Substitutions in a nanobody against a bacterial ArsR-type protein

A surface that mixes charged and greasy side chains poses a chemical problem: a binder must cover the nonpolar parts without stripping water from charges that it leaves unpaired. The target here, a bacterial HTH arsR-type domain-containing protein, presented such a site, largely helical, with arginines and a glutamate near a tyrosine and a methionine.

Target sequence: MTPRKYHHPNPDEISLPRVLAALSDPTRLEMICRLADGQEHDSLELADDLPRSTLTYHTRMLREAGMTWTRSEGRACLIRLRREDLDELFPGVLAAVLASADSREAQE

Starting nanobody (VHH): QLQLVESGGGLVQAGGSLRLSCTASGSTALMGWFRQGPGKEREFVAVIFVDDGITYYVDSVKGRFTISRDNAKNTLYLQMNSLKSEDTAVYYCAAGASLGSGFDYWGKGTRVTVSS

Co-folded model of the target and the binder:
């Protein structure tokens, strides 16, 4: 089998409504929070107790909105935020989302 | 703008089969099915991405449900086999007009009731 190639939008294809739509799901918000350290994470680390198919659906939704970079390394699927692109395109938005999501999580 | 019209819901005995249909009035980049059971939140069931035909399913329906699309008719299908009482829900067709837009558009839903 050929290694999986991931399609990522160019910066001019990323829009604020699409980014906000990608974040309008509790699972994807949690995934973004787990990526907040700026490091690459194995996709399996991005959610607790999610079936692989559901996990992959959500990671695809984030990738296609332009929120994340995904690459394969062996059998691993490694994901990180496109923080530099998002901060340039939409100054302050990612930071505000992360701060607000952390505050809600802390209230639990 | 984009309109989604579901059909095919009904009453079926456990172990039976049903096929849902959803016709879209315009082009879509992704189409999927969601369902809402009594007293529950709406949940993802299945999706097909139009560009590469890749499908995803929630684990509880994998192997029993098949999502497919007829490009010529702009119609989405959900073939539901080996139905269980837990599959009782209102099923919603959903679509996104472009890649990255998520599910922007929703149908009104079609009811599926699985009796034991």
């Amino acid at each position: 089998m050929t290694p999986r190639k991931y399609h990522h939008p160019n910066p001019d294809e990323i829009s604020l409504p699409r980014v906000l739509a990608a974040l309008s799901d509790p699972t994807r918000l949690e995934m973004i929070c787990r990526l907040a350290d700026g490091q690459e994470h194995d996709s399996l680390e991005l959610a607790d107790d999610l079936p692989r198919s559901t996990l992959t659906y959500h990671t695809r939704m984030l990738r296609e909105a332009g929120m994340t970079w995904t690459r394969s390394e062996g059998r691993a699927c490694l994901i990180r935020l496109r923080r530099e692109d998002l901060d340039e395109l939409f100054p302050g938005v990612l930071a505000a989302v992360l701060a607000s999501a952390d505050s809600r999580e802390a209230q639990e | 703008q984009l309109q989604l019209v579901e059909s095919g819901g009904g009453l079926v005995q456990a172990g039976g089969s049903l096929r849902l249909s959803c016709t879209a009035s315009g082009s879509t980049a992704l189409m999927g099915w969601f369902r809402q059971g009594p007293g529950k939140e709406r949940e993802f069931v299945a999706v097909i991405f139009v560009d590469d035909g890749i499908t995803y399913y929630v684990d509880s329906v994998k192997g029993r449900f098949t999502i497919s699309r007829d490009n010529a008719k702009n119609t989405l299908y959900l073939q539901m086999n080996s139905l269980k009482s837990e599959d009782t829900a209102v099923y919603y067709c959903a679509a996104g007009a472009s890649l990255g837009s998520g599910f922007d558009y929703w149908g009104k839903g079609t009811r599926v009731t699985v009796s034991s």

All structures and effects on binding described here came from computation rather than experiment. Residues are numbered sequentially along each chain, not by an antibody convention. Each variant carried one substitution in the nanobody and was compared with the parent sequence, the best design up to that point.

The first variant changed tyrosine 56 to aspartate, just after the CDR2 loop, where the ring lay against the target's Thr56, Tyr57 and Arg60. This was expected to reduce affinity sharply. The complex could no longer be modelled reliably, suggesting that a small charged group could not replace the broad ring, even near an arginine.

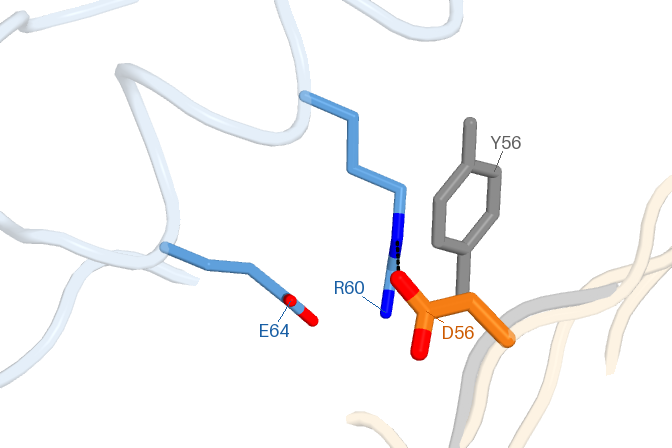
Tyrosine 56 (gray) to aspartate (orange), with target Arg60 and Glu64 in blue and the old binder laid onto the new pose. In every panel, a dashed line is a polar contact in that particular model; only those that persist from model to model count as bonds in the text.

Tyrosine 56 to leucine offered the same three target residues a nonpolar side chain. Predicted affinity again fell steeply, and the nanobody's placement was uncertain. Greasiness alone was apparently insufficient.

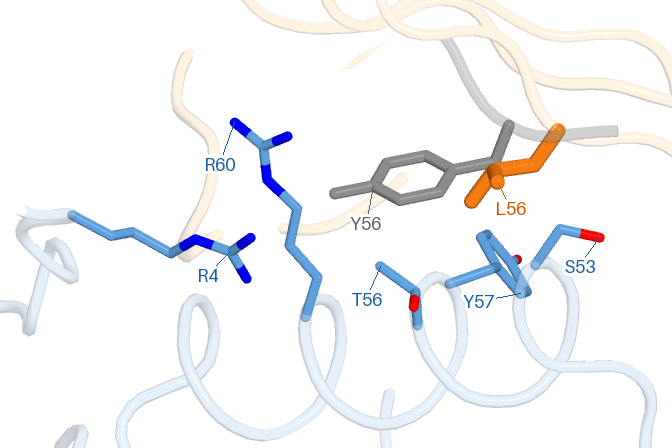
Tyrosine 56 to leucine, with target Arg4, Ser53, Thr56, Tyr57 and Arg60.

In CDR3, glycine 102 to tyrosine enlarged a residue that only grazed the target's Met61. The substitution was expected to reduce affinity. The ring reached target Ala21, but that contact may not have repaid the loss of glycine's compactness and backbone freedom.

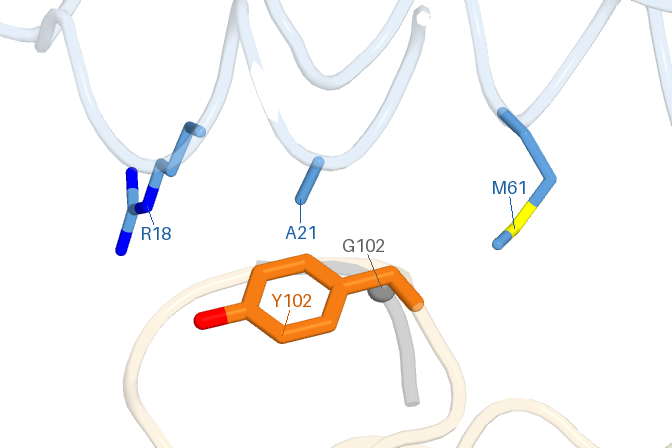
Glycine 102 to tyrosine, with target Arg18, Ala21 and Met61.

Aspartate 51 to serine altered a CDR2 residue that formed a salt bridge with the target's Arg60. Lower affinity was predicted. Serine hardly reached the arginine, and the lost charge pairing probably outweighed a new contact between nanobody Leu99 and target Glu64.

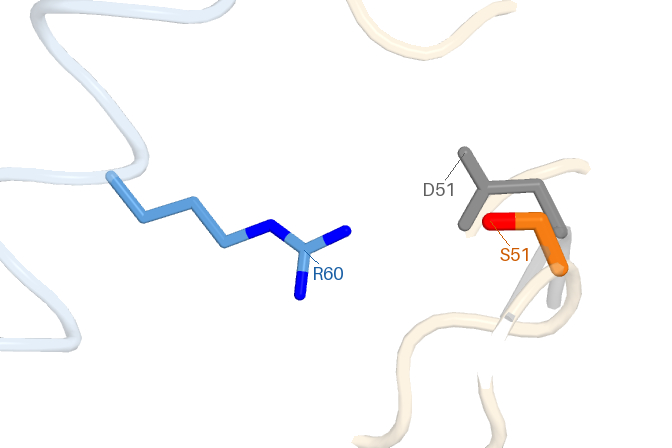
Aspartate 51 to serine, with target Arg60.

Leucine 30 to valine shortened a CDR1 side chain resting on the target's Met61. Affinity was expected to stay about the same, and leucine was kept. Valine made no lasting contact with the target, so this touch on the methionine seemed to contribute little.

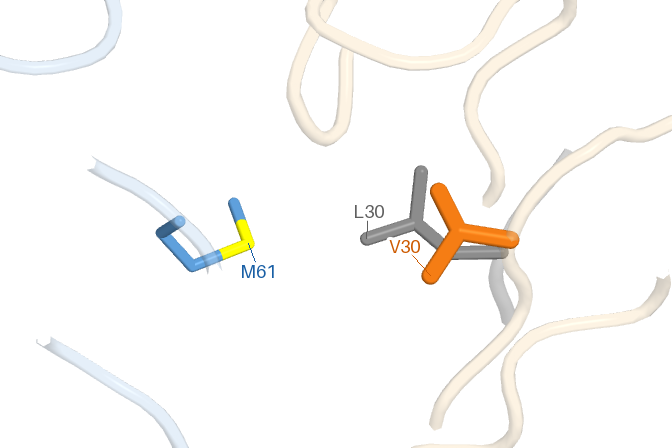
Leucine 30 to valine, with target Met61.

Serine 98 to aspartate placed an acid in CDR3, where the hydroxyl had hydrogen-bonded to the target's Arg18. This was expected to enhance affinity, and the variant became the parent sequence. Asp98 formed a salt bridge with Arg18, while neighbouring Leu99 settled against target Glu64. Adding charge attraction to a hydrogen bond was a plausible cause, though the leucine contact may have shared in it.

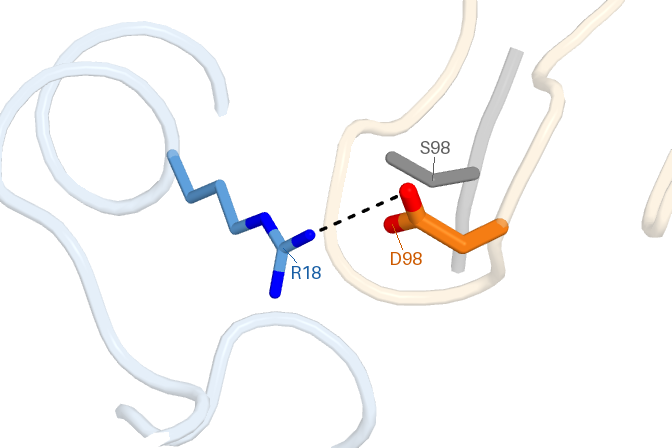
Serine 98 to aspartate, with target Arg18.

Aspartate 52 to glutamine exchanged the other CDR2 acid paired with target Arg60 for a longer, neutral amide. A large loss of affinity was predicted. No dependable binding geometry emerged, consistent with a need for a short, negatively charged side chain here.

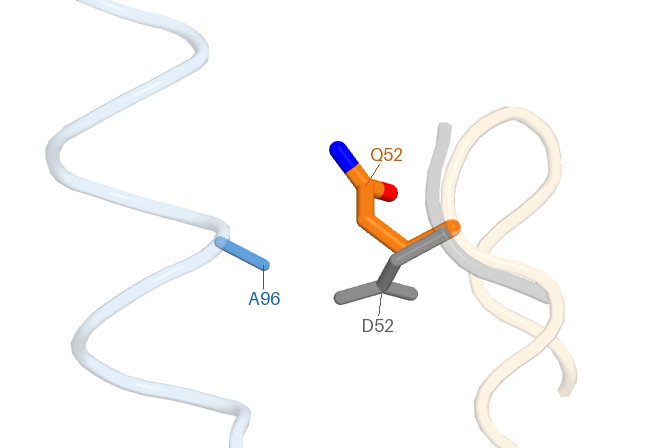
Aspartate 52 to glutamine, with target Ala96 and the old binder superimposed on the new pose.

Tyrosine 56 to tryptophan enlarged the ring that met the target's Thr56, Tyr57 and Arg60. It was expected to reduce affinity greatly, and the modelled arrangement was unreliable. Since an acid, an aliphatic group and a larger aromatic had all fared badly, the position probably depended on tyrosine's particular shape or its hydroxyl.

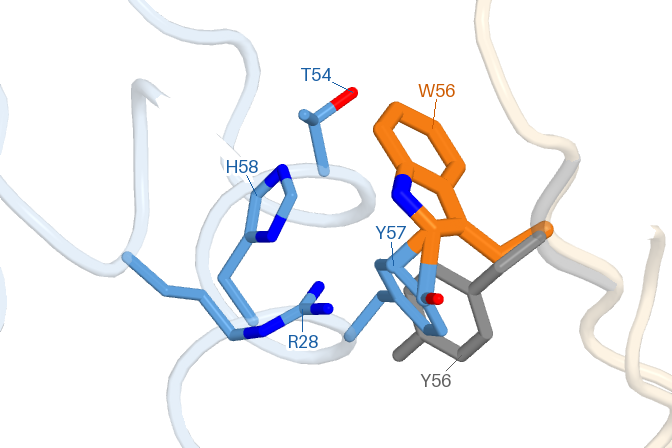
Tyrosine 56 to tryptophan, with target Arg28, Thr54, Tyr57 and His58 and the old binder overlaid on the new pose.

Phenylalanine 49 to glutamate put an acid in place of a CDR2 ring lying against target Arg60. Computed affinity dropped markedly, with no convincing model of the complex. An arginine can rest along an aromatic face, and an opposite charge apparently could not replace that support.

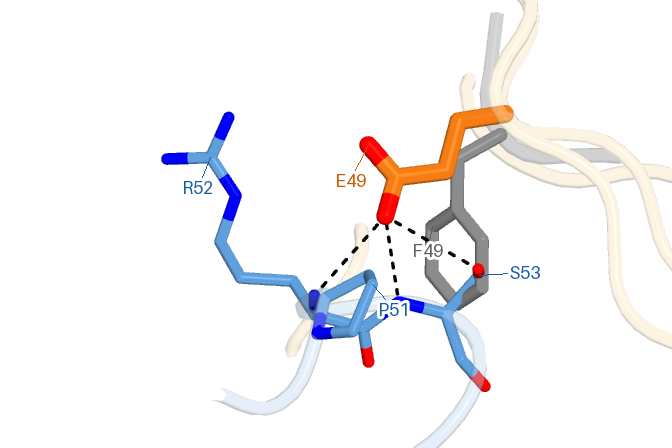
Phenylalanine 49 to glutamate, with target Pro51, Arg52 and Ser53 and the old binder overlaid on the new pose.

Isoleucine 54 to aspartate changed a CDR2 residue that brushed the target's Arg4 and Arg60. Predicted affinity was essentially unchanged, so isoleucine stayed. The aspartate did form salt bridges with both arginines, but the cost of taking water from the charges may have cancelled the attraction.

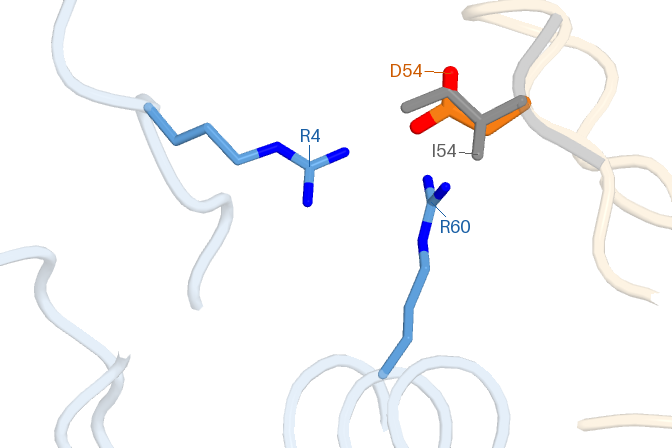
Isoleucine 54 to aspartate, with target Arg4 and Arg60.

Alanine 29 to glycine removed a methyl group from a CDR1 residue with no persistent target contact. The change was expected to enhance affinity, and Gly29 joined Asp98 in the parent sequence. Glycine did not engage the target either, so the contacts left the gain unexplained; an effect on loop shape was one possibility.

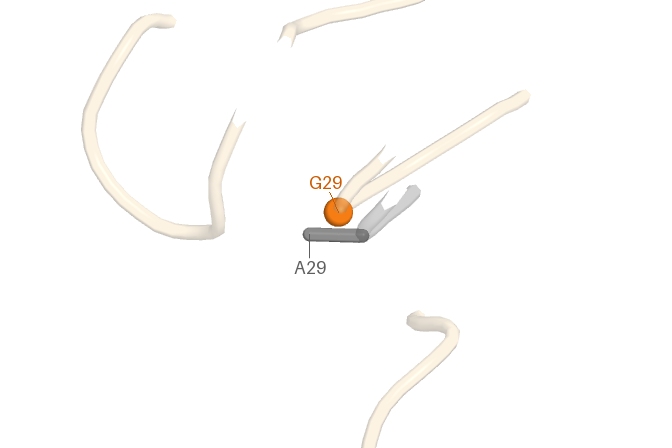
Alanine 29 to glycine, with no target residue near enough to be drawn.

Aspartate 98 to glycine deleted the side chain paired with target Arg18. This was expected to reduce affinity. Gly98 had no stable hold on the target, although the nanobody's Leu99 backbone now hydrogen-bonded to Arg18 and its Phe49 touched target Met61. These gains seemingly did not make up for a polar side chain facing the arginine.

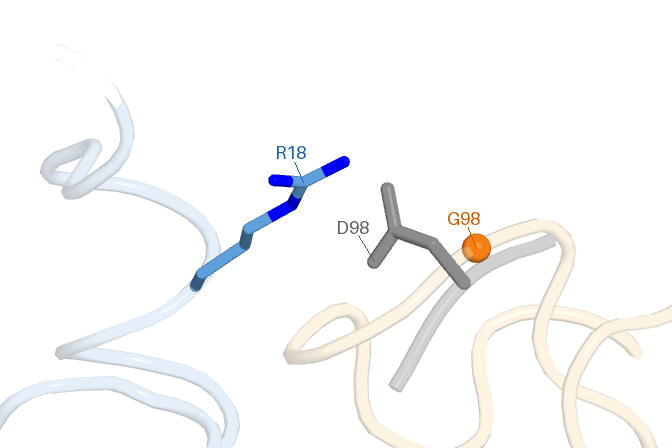
Aspartate 98 to glycine, with target Arg18.

Aspartate 51 to tryptophan replaced an acid that paired with target Arg60 but also sat near the like charge of target Glu64. A severe reduction in affinity was predicted. Tryptophan only skimmed both residues. As with serine, losing the salt bridge probably outweighed any relief from repulsion, and bulk may have added to the cost.

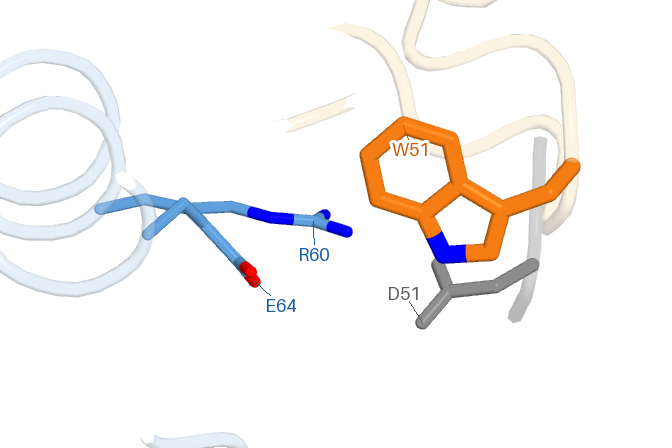
Aspartate 51 to tryptophan, with target Arg60 and Glu64.

Phenylalanine 49 to glutamine swapped the ring on target Arg60 for a neutral polar group. Affinity was expected to fall substantially, and the nanobody could not be placed with confidence. Because glutamate had behaved similarly, the missing ring was a likelier cause than charge.

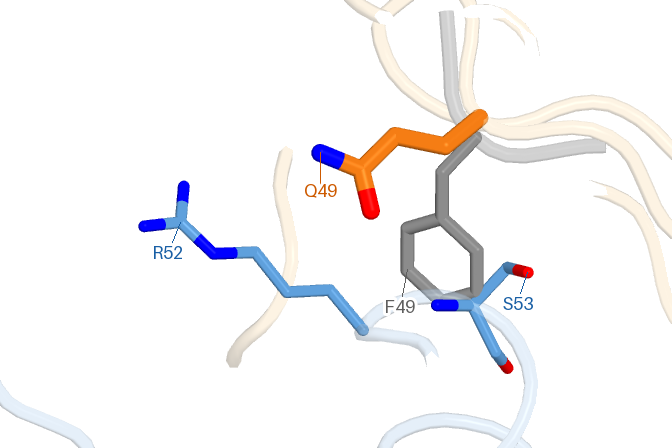
Phenylalanine 49 to glutamine, with target Arg52 and Ser53 and the old binder overlaid on the new pose.

Glycine 100 to asparagine added a side chain where CDR3 lightly touched the target's Arg18, Glu64 and Ala65. The prediction was for reduced affinity. Asparagine leaned on Arg18, but, as at position 102, the loop may have been better served by a small, flexible residue.

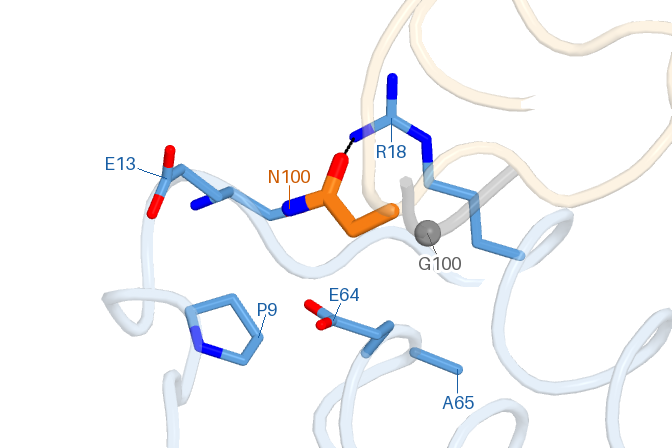
Glycine 100 to asparagine, with target Pro9, Glu13, Arg18, Glu64 and Ala65.

Aspartate 98 to serine returned the salt-bridge partner of target Arg18 to its starting identity, now alongside Gly29. Little change in affinity was expected, and Asp98 was retained. Serine recovered its hydrogen bond to Arg18. The earlier advantage of aspartate was therefore not reproduced in this background, for reasons the contacts did not reveal, which left the value of the charge in doubt.

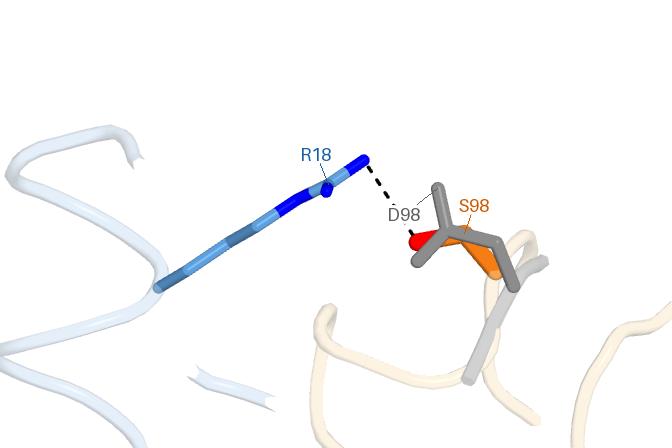
Aspartate 98 to serine, with target Arg18.

Valine 47 to arginine changed a residue on the strand entering CDR2 that nestled against the target's Tyr57. This was expected to reduce affinity strongly. No trustworthy complex was obtained, perhaps because a long cation suited neither the nonpolar contact nor a site already bearing arginines.

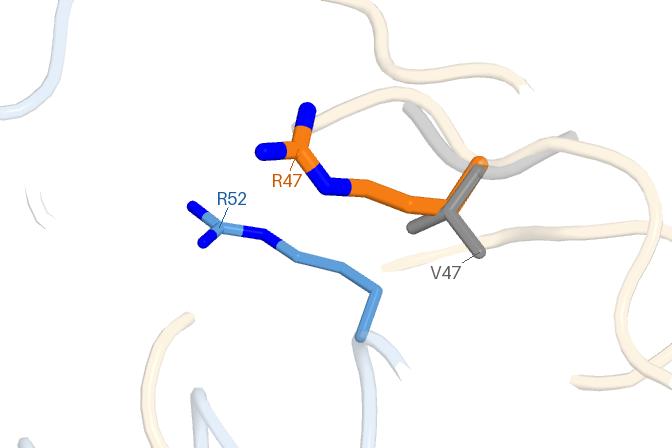
Valine 47 to arginine, with target Arg52 and the old binder overlaid on the new pose.

Leucine 99 to asparagine introduced an amide of similar size where CDR3 rested against target Glu64. Predicted affinity was far lower, and the binding geometry became uncertain. Leucine may have covered the nonpolar stem of the glutamate or supported the loop in a way asparagine could not.

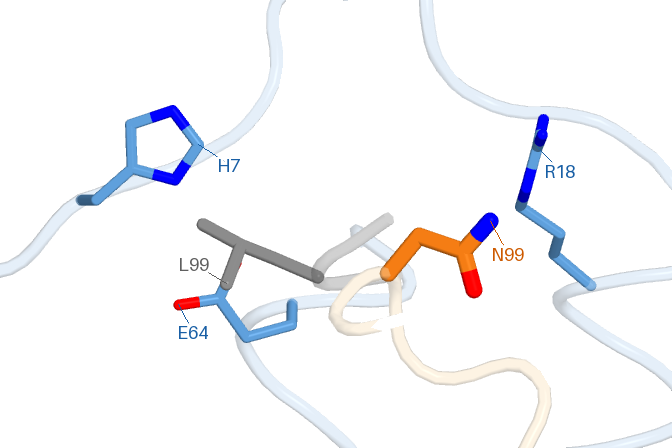
Leucine 99 to asparagine, with target His7, Arg18 and Glu64.

The best design overall combined serine 98 to aspartate with alanine 29 to glycine. Together they were expected to enhance affinity greatly over the starting nanobody, although the modelled interface carried only moderate confidence.

Final sequence: QLQLVESGGGLVQAGGSLRLSCTASGSTGLMGWFRQGPGKEREFVAVIFVDDGITYYVDSVKGRFTISRDNAKNTLYLQMNSLKSEDTAVYYCAAGADLGSGFDYWGKGTRVTVSS

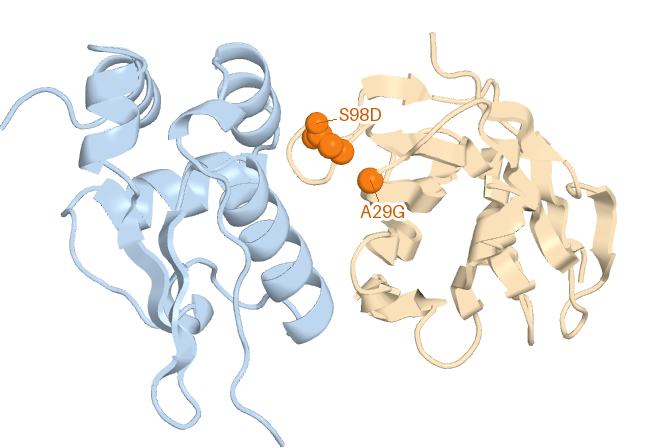
The whole final complex, with the target pale blue, the binder pale orange and the side chains that differ from the start as orange spheres.

The predictions favored a binder that met the target's Arg60 with both acids and rings: Asp51 and Asp52 for charge, Phe49 and Tyr56 for packing. The target's Tyr57 was covered by the nanobody's Tyr56 and compact, nonpolar Val47, along with the untested Phe44 and Phe103. In CDR3, they favored aspartate or serine at position 98 facing target Arg18, leucine at 99 against target Glu64, and glycines at 100 and 102; glycine was also preferred at 29 in CDR1. The changes to avoid were replacing Tyr56, neutralizing Asp51 or Asp52, putting polar or charged groups at 47, 49 or 99, and enlarging the CDR3 glycines. An added contact, even a salt bridge, did not by itself mean higher predicted affinity.